Nanobody substitutions against ribosomal silencing factor RsfS

The target is ribosomal silencing factor RsfS from Planctomycetales.

Target sequence: MVLDTNSPAQPPAPTNPALEARRRESLESACFVAKLCEEFRGRDTVVLDLTAVTPVFDFFVITTCTNPRTMAAIANEARVQMKARGNSVPRAEGEKVSTWLLQDWGDIVAHFMLPEARELYDLEGLWADAKRVDWQSIAGVPAVTSSN

Starting nanobody, numbered sequentially and not by an antibody scheme: QVQLQESGGGTVQPGGSLKLSCSAAPEAYKELAAVGWFRQAPGQEREFVAGILFAIEYTYYADSVKGRFTISRDNAMNAVYLQMNSVKAEDTAVYYCAAYRAKDVYYIFNNFIYWGQGTQVTVSS

The two are predicted to dock like this:
Amino acid sequence: MVLDTNSPAQPPAPTNPALEARRRESLESACFVAKLCEEFRGRDTVVLDLTAVTPVFDFFVITTCTNPRTMAAIANEARVQMKARGNSVPRAEGEKVSTWLLQDWGDIVAHFMLPEARELYDLEGLWADAKRVDWQSIAGVPAVTSSN
Amino acid sequence: QVQLQESGGGTVQPGGSLKLSCSAAPEAYKELAAVGWFRQAPGQEREFVAGILFAIEYTYYADSVKGRFTISRDNAMNAVYLQMNSVKAEDTAVYYCAAYRAKDVYYIFNNFIYWGQGTQVTVSS
């Protein structure tokens, strides 16, 4: 028997309605964090959908911060406002590194990075298979980066 | 060009503990950005277990091992460890460590480029 190397894509398995609802809630929260990042002077903010790539995370939010003080302020505001939305306190990392803070809500991980850290570690390239989310549309914000 | 060496595998009773080690030569270790542990049971696909990002010492885990396994590193020994506690029969597998360097950015599979040869963990009951 010869294996068929040109088979059409298999139909997707039936979705779990509870999983889909949880993922939509997480997606909306990730886009909320992205919006918050831009409101507090983050730049080049992206949301990556990792759900088809790994079972460990659902969404990354990655934003560029101009300096460590702004980075800390955005991260603190994200923690506060995510708690107001009913999310738990995140696990925070990067206190010993002045160029990169991260907050981990389990399914959502936010990365607050100075430009040099964002370039060096290149999380977007590392997760190149992840779908890029149009977070402005989901958060109800007109696209503010139309010039580039 | 990075060679990873796993050690510490063996047989352990359910509920017991085992510590795996993943090491590299000092010059290769210094270039690593992340190390992860994966496992593969017979007839199963390889699955992610735990990972650590070196720059910020961020650790992350598959749901199946959260609270039972801990990943850590020791820069003096050029090694990353997987402490396995409260082991279950389902943890029986070959365990692989894997790594990538900063700027190993353009590979589309699993983020990890360099792989060890694996170490067997058997949970017997």

Every structure and binding outcome here is a computed prediction, with no measurement behind it.

The first mutant, Leu53→Arg/Val105→Ile, ranks lower than the starting design, which stays as the incumbent. In the start, Leu53 of CDR2 rests against target Trp100, and Val105 of CDR3 meets target Asp122 and Gly125. The mutant cannot be placed reliably on the target. A charged arginine may suit the greasy site at 53 poorly, but the two substitutions are not tested separately.

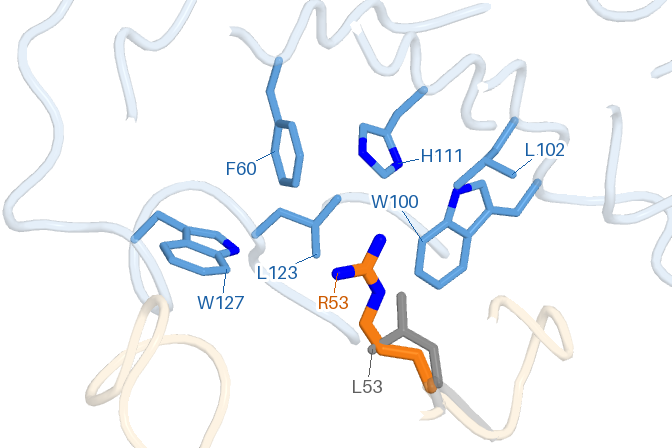
Leu53→Arg is overlaid on the earlier pose near target Trp100, Leu123 and Trp127, with the old side chain gray, the new one orange and target residues blue. Dashes in these pictures mark polar contacts in a single prediction; the discussion ignores those that don't recur across predictions.

Tyr29→Glu is predicted to strengthen binding and becomes the incumbent. Neither side chain at this CDR1 position keeps a steady contact with the target. The pose shifts, however, bringing binder Tyr60 against target Trp127 and binder Tyr100 against target Gly125, so the benefit may be indirect.

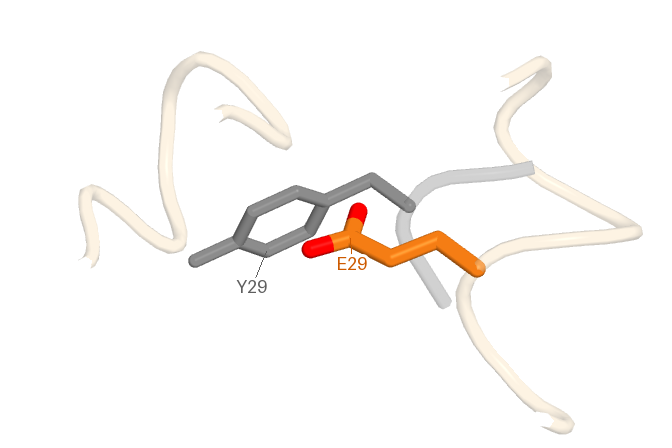
Tyr29→Glu is shown with no target residue close enough to draw.

Tyr58→Val ranks far lower and is dropped. In CDR2, Tyr58 lies against target Phe57, Arg91, Leu102 and Asp104, and hydrogen-bonds to that aspartate. With valine, no dependable pose emerges. The short, branched side chain probably cannot span this surface, and it has no hydroxyl to offer.

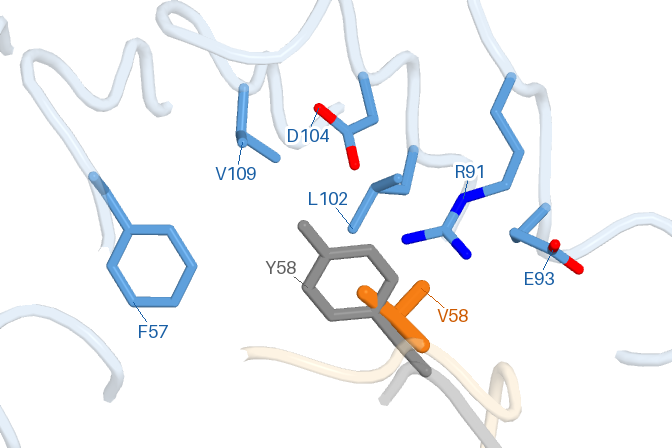
Tyr58→Val is shown with target Phe57, Arg91, Leu102 and Asp104.

Arg101→Leu/Phe109→Gly ranks far higher, and both substitutions are carried forward. Neither CDR3 position touches the target consistently, before or after, although binder Glu31 gains a hydrogen bond to target Tyr121. Removing a charge and a bulky ring may let the loop settle differently. The contacts do not fully explain so large a gain, and neither substitution can take the credit alone.

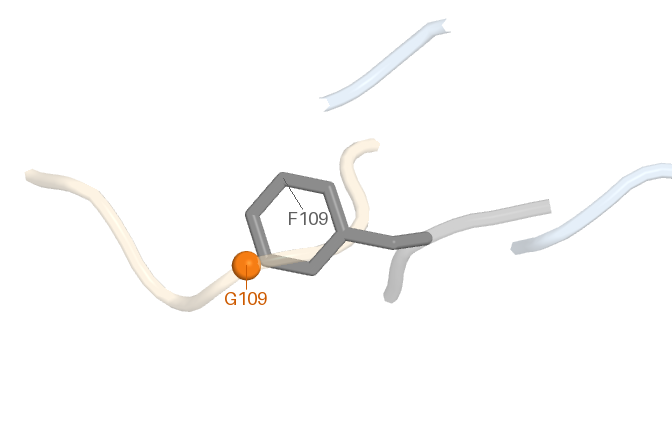
Phe109→Gly is shown with the old binder overlaid on the new pose and no target residue within drawing range.

Leu53→Trp/Lys103→Phe is predicted to weaken binding greatly, so the incumbent stands. Binder Leu53 touches target Trp100, Leu123 and Trp127; tryptophan gives up Trp127 and reaches target Phe60, Leu102 and His111. In CDR3, Lys103 makes a salt bridge to target Asp122 and a backbone-to-backbone hydrogen bond with target Leu120, whereas phenylalanine only leans on Leu120.

The pose shifts, and although binder Tyr100 gains a hydrogen bond to the backbone of target Asp122, other binder residues lose contacts with target Val2, Leu3 and Tyr121. The large indole may wedge the nanobody out of position, though this pair does not isolate its effect.

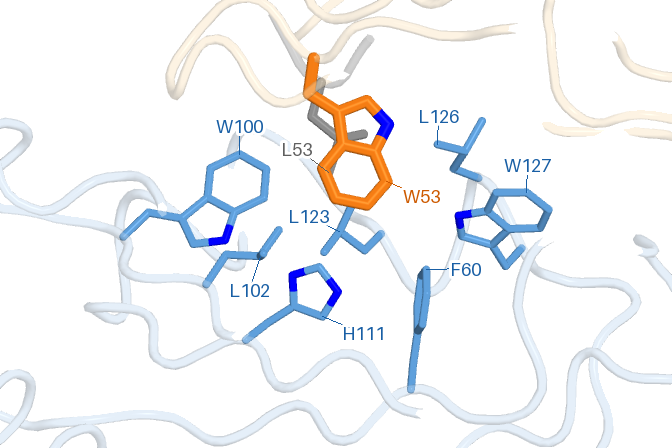
Leu53→Trp is shown among target Phe60, Trp100, Leu102, His111, Leu123 and Trp127.

With Tyr58→Asn, the design ranks far lower and is set aside. The incumbent's tyrosine touches target Glu93 along with Phe57, Arg91, Leu102 and Asp104, while the mutant's placement is uncertain. Asparagine can form hydrogen bonds, but it probably lacks the reach and broad face needed here.

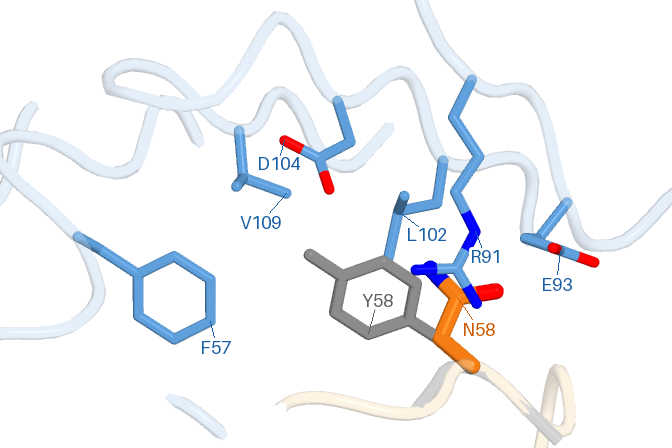
Tyr58→Asn is overlaid on the earlier pose beside target Phe57, Arg91, Glu93 and Asp104.

Tyr58→His ranks far below the incumbent. No trustworthy pose replaces the tyrosine's packing and its hydrogen bond to target Asp104. Histidine is aromatic and can donate a hydrogen bond, which suggests that those properties are insufficient in a smaller, more polar ring.

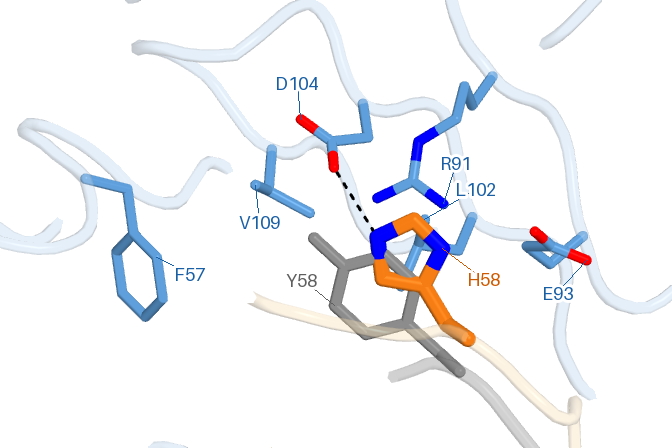
Tyr58→His is shown with target Phe57, Arg91, Leu102 and Asp104.

Asn111→Arg leaves predicted binding about the same and is not kept. Both side chains at this CDR3 position only graze target Asp122, so the added positive charge yields no salt bridge there. Elsewhere, binder Arg46 gains a backbone hydrogen bond to target Ser7, without evident benefit.

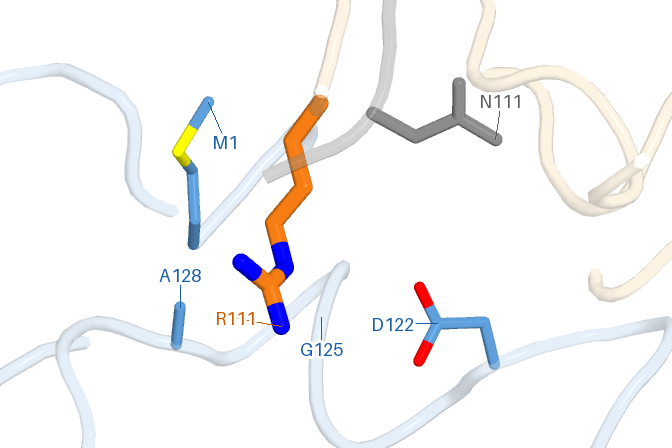
Asn111→Arg is shown near target Met1, Asp122, Gly125 and Ala128.

Asn110→Leu ranks about level with the incumbent, which is retained. Neither residue makes a lasting target contact, consistent with a CDR3 position where exchanging a polar side chain for a greasy one matters little.

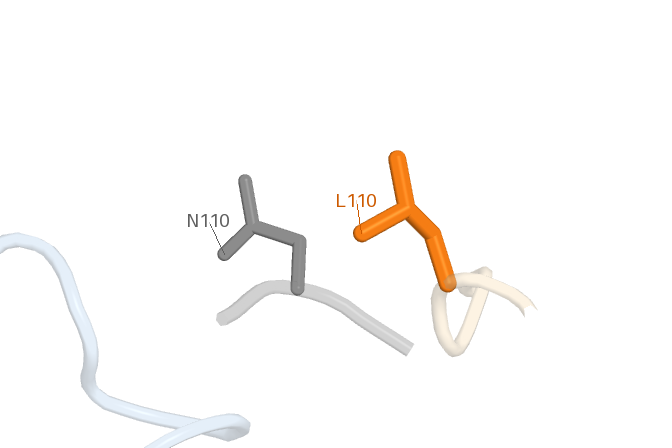
Asn110→Leu is shown with the old binder overlaid on the new pose and no target residue near enough to draw.

Tyr58→Met is predicted to weaken binding sharply and is discarded. The mutant has no reliable pose from which to read new contacts. Methionine is long and hydrophobic, but its flexible chain probably cannot replace a flat ring against target Phe57 and Arg91, and it cannot donate a side-chain hydrogen bond to target Asp104.

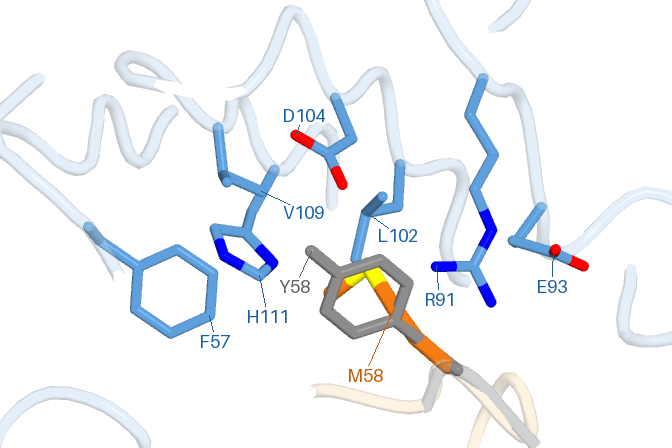
Tyr58→Met is overlaid on the earlier pose among target Phe57, Arg91, Leu102 and Asp104.

The double mutant Tyr58→Arg/Thr59→Asn ranks far lower and is not adopted. In the incumbent, binder Thr59 holds target Arg91 through backbone and side-chain hydrogen bonds, next to the Tyr58 contacts. The mutant cannot be positioned with confidence. Arginine at 58 might repel target Arg91, but the single mutants suggest that losing tyrosine is explanation enough, leaving the effect of Asn59 unknown.

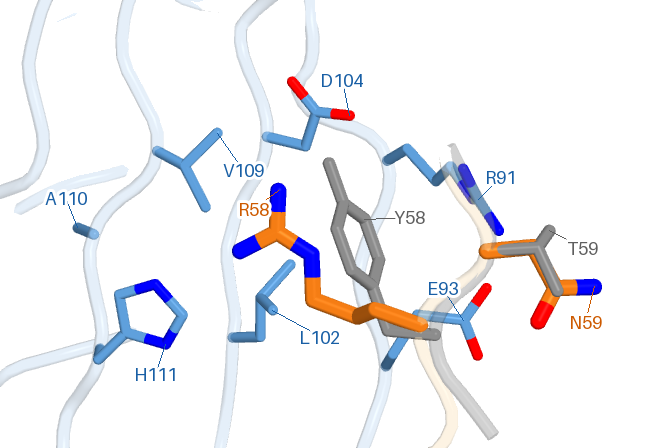
Tyr58→Arg/Thr59→Asn is overlaid on the earlier pose near target Arg91, Glu93, Leu102 and Asp104.

Thr59→Asp/Lys103→Phe leaves the ranking essentially unchanged, and the incumbent stays. Binder Asp59 keeps the backbone hydrogen bond to target Arg91 and makes a salt bridge with it. Binder Phe103 loses the salt bridge to target Asp122, but retains the backbone bond with target Leu120 and touches target Glu119. A gain may offset a loss, or both may be neutral. Tolerance of Phe103 here points toward Trp53 as the main problem in the earlier pair, without proving it.

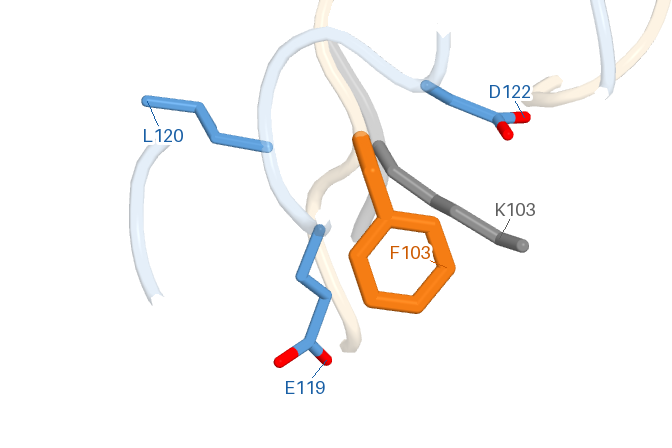
Lys103→Phe is shown with target Glu119, Leu120 and Asp122.

Tyr100→Val is predicted to weaken binding and is dropped. This CDR3 tyrosine lies over target Gly125 and Leu126, hydrogen-bonding to target Asp122 and the Leu126 backbone. Valine merely brushes Leu126. The pose shifts, and binder Phe112 reaches that leucine, but binder Ala33, Phe38 and Lys103 lose their packing against target Tyr121, Leu3 and Asp122, respectively. The tyrosine seems to help seat the surrounding interface.

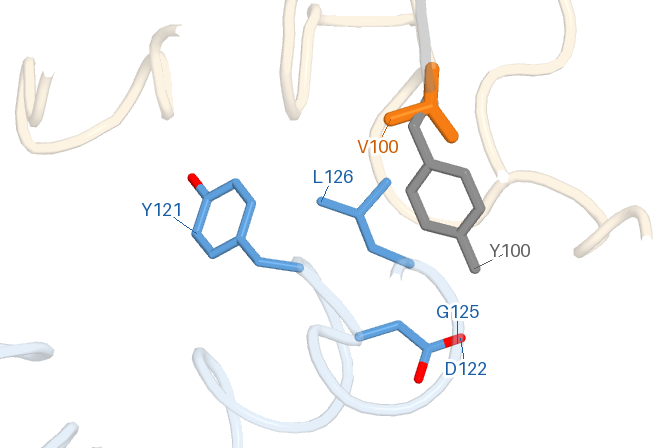
Tyr100→Val is shown with target Tyr121, Asp122, Gly125 and Leu126.

Ala34→Trp ranks higher and becomes the incumbent. The CDR1 alanine scarcely reaches target Leu126, whereas tryptophan presses against both Leu126 and target Leu3. The indole probably fills spare room between these hydrophobic side chains, adding buried surface without costing other contacts.

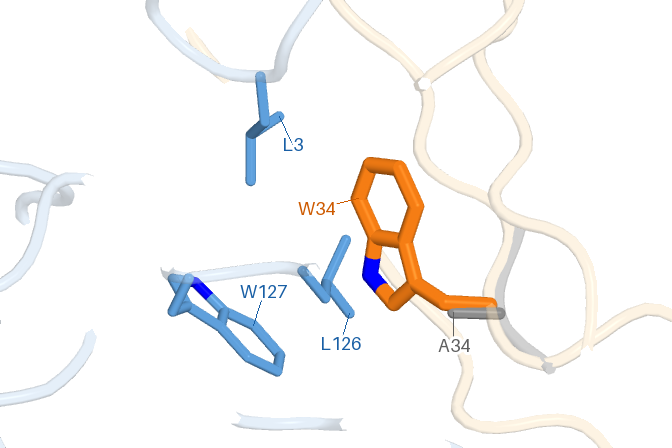
Ala34→Trp is shown with target Leu3, Leu126 and Trp127.

Tyr100→Thr ranks lower than this new incumbent and is not kept. The tyrosine's hydrogen bond to target Asp122 and its contacts with target Asp122, Gly125 and Leu126 give way to a glancing touch on Leu126. Binder Ala33 also parts from target Tyr121, and binder Leu53 from target Trp127. Threonine has a hydroxyl, but apparently on too short a side chain.

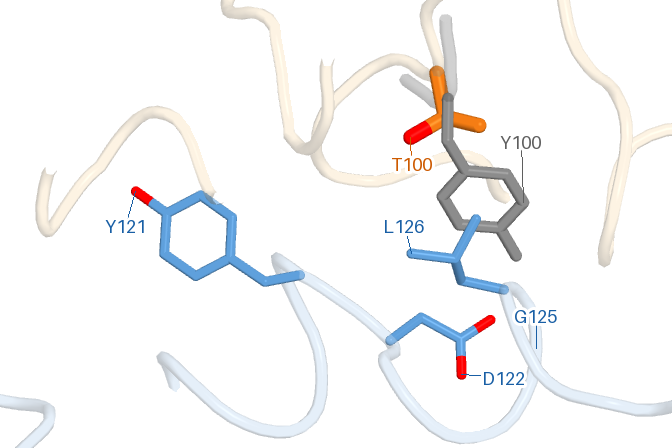
Tyr100→Thr is shown beside target Tyr121, Asp122, Gly125 and Leu126.

Weaker binding is predicted for Tyr100→Val/Ile113→Ala, so the incumbent holds. Binder Val100 touches target Leu126 but loses Gly125 and the hydrogen bond to Asp122. In CDR3, Ile113 nestles against target Val2, Leu3 and Leu126, while alanine keeps no regular contact. The pose moves, and binder Ala33 leaves target Tyr121. Since Val100 alone ranks lower in an earlier design, the separate cost of Ala113 is unclear.

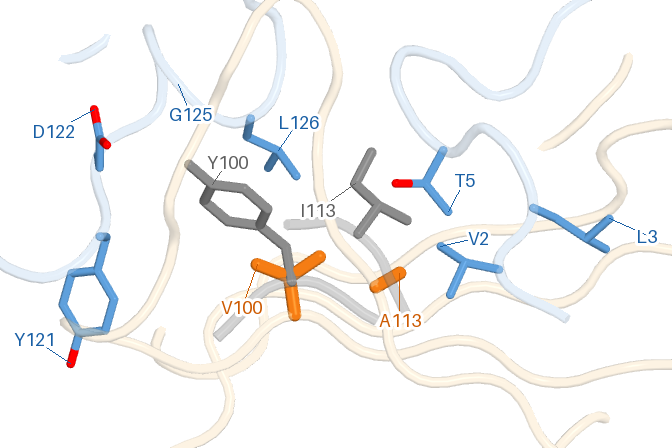
Tyr100→Val/Ile113→Ala is shown with target Val2, Leu3, Asp122, Gly125 and Leu126.

Ile56→Val makes no appreciable difference to the ranking and is not carried forward. The CDR2 isoleucine touches target Gly94, Val97, Trp100 and Leu102, and valine keeps only Gly94 and Trp100. The contacts afforded by the extra carbon appear to contribute little.

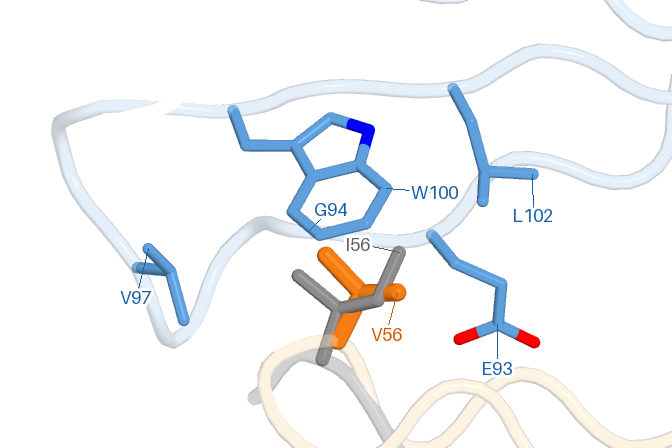
Ile56→Val is shown with target Gly94, Val97, Trp100 and Leu102.

The best design overall carries Tyr29→Glu/Ala34→Trp/Arg101→Leu/Phe109→Gly. It ranks far higher than the start, and its interface is predicted with confidence.

Final sequence: QVQLQESGGGTVQPGGSLKLSCSAAPEAEKELAWVGWFRQAPGQEREFVAGILFAIEYTYYADSVKGRFTISRDNAMNAVYLQMNSVKAEDTAVYYCAAYLAKDVYYIGNNFIYWGQGTQVTVSS

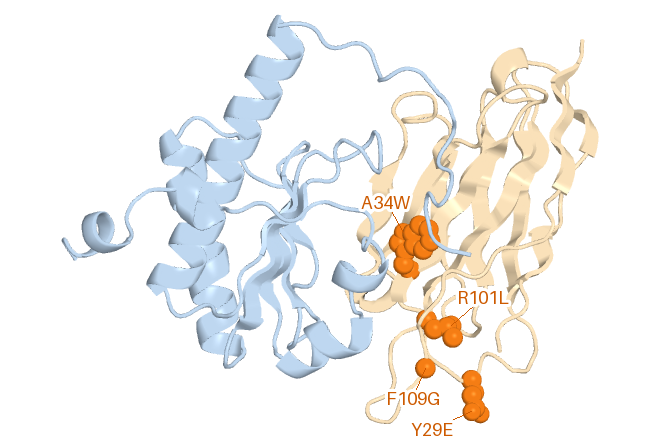
The whole final complex is shown with the target pale blue, the binder pale orange and the side chains that differ from the start as orange spheres.

Against RsfS, the predictions favor tyrosines at binder positions 58 and 100, each laying a ring on the target and hydrogen-bonding to an aspartate, Asp104 and Asp122 respectively. They also favor hydrophobic side chains sized to their sites: tryptophan at 34 against target Leu3 and Leu126, with Ile113 on the same patch, and leucine at 53 and isoleucine or valine at 56 against target Trp100. Modelled polar contacts link binder Glu31 to target Tyr121, binder Thr59 to target Arg91, and binder Lys103 to target Leu120 and Asp122, although Asp59 and Phe103 are tolerated together.

Away from direct contact, the predictions favor binder Glu29 and the Leu101/Gly109 pair, and are indifferent to the substitutions tried at 110 and 111. They argue most strongly against replacing Tyr58, plainly against shortening Tyr100, and more tentatively against charge or extra bulk at 53.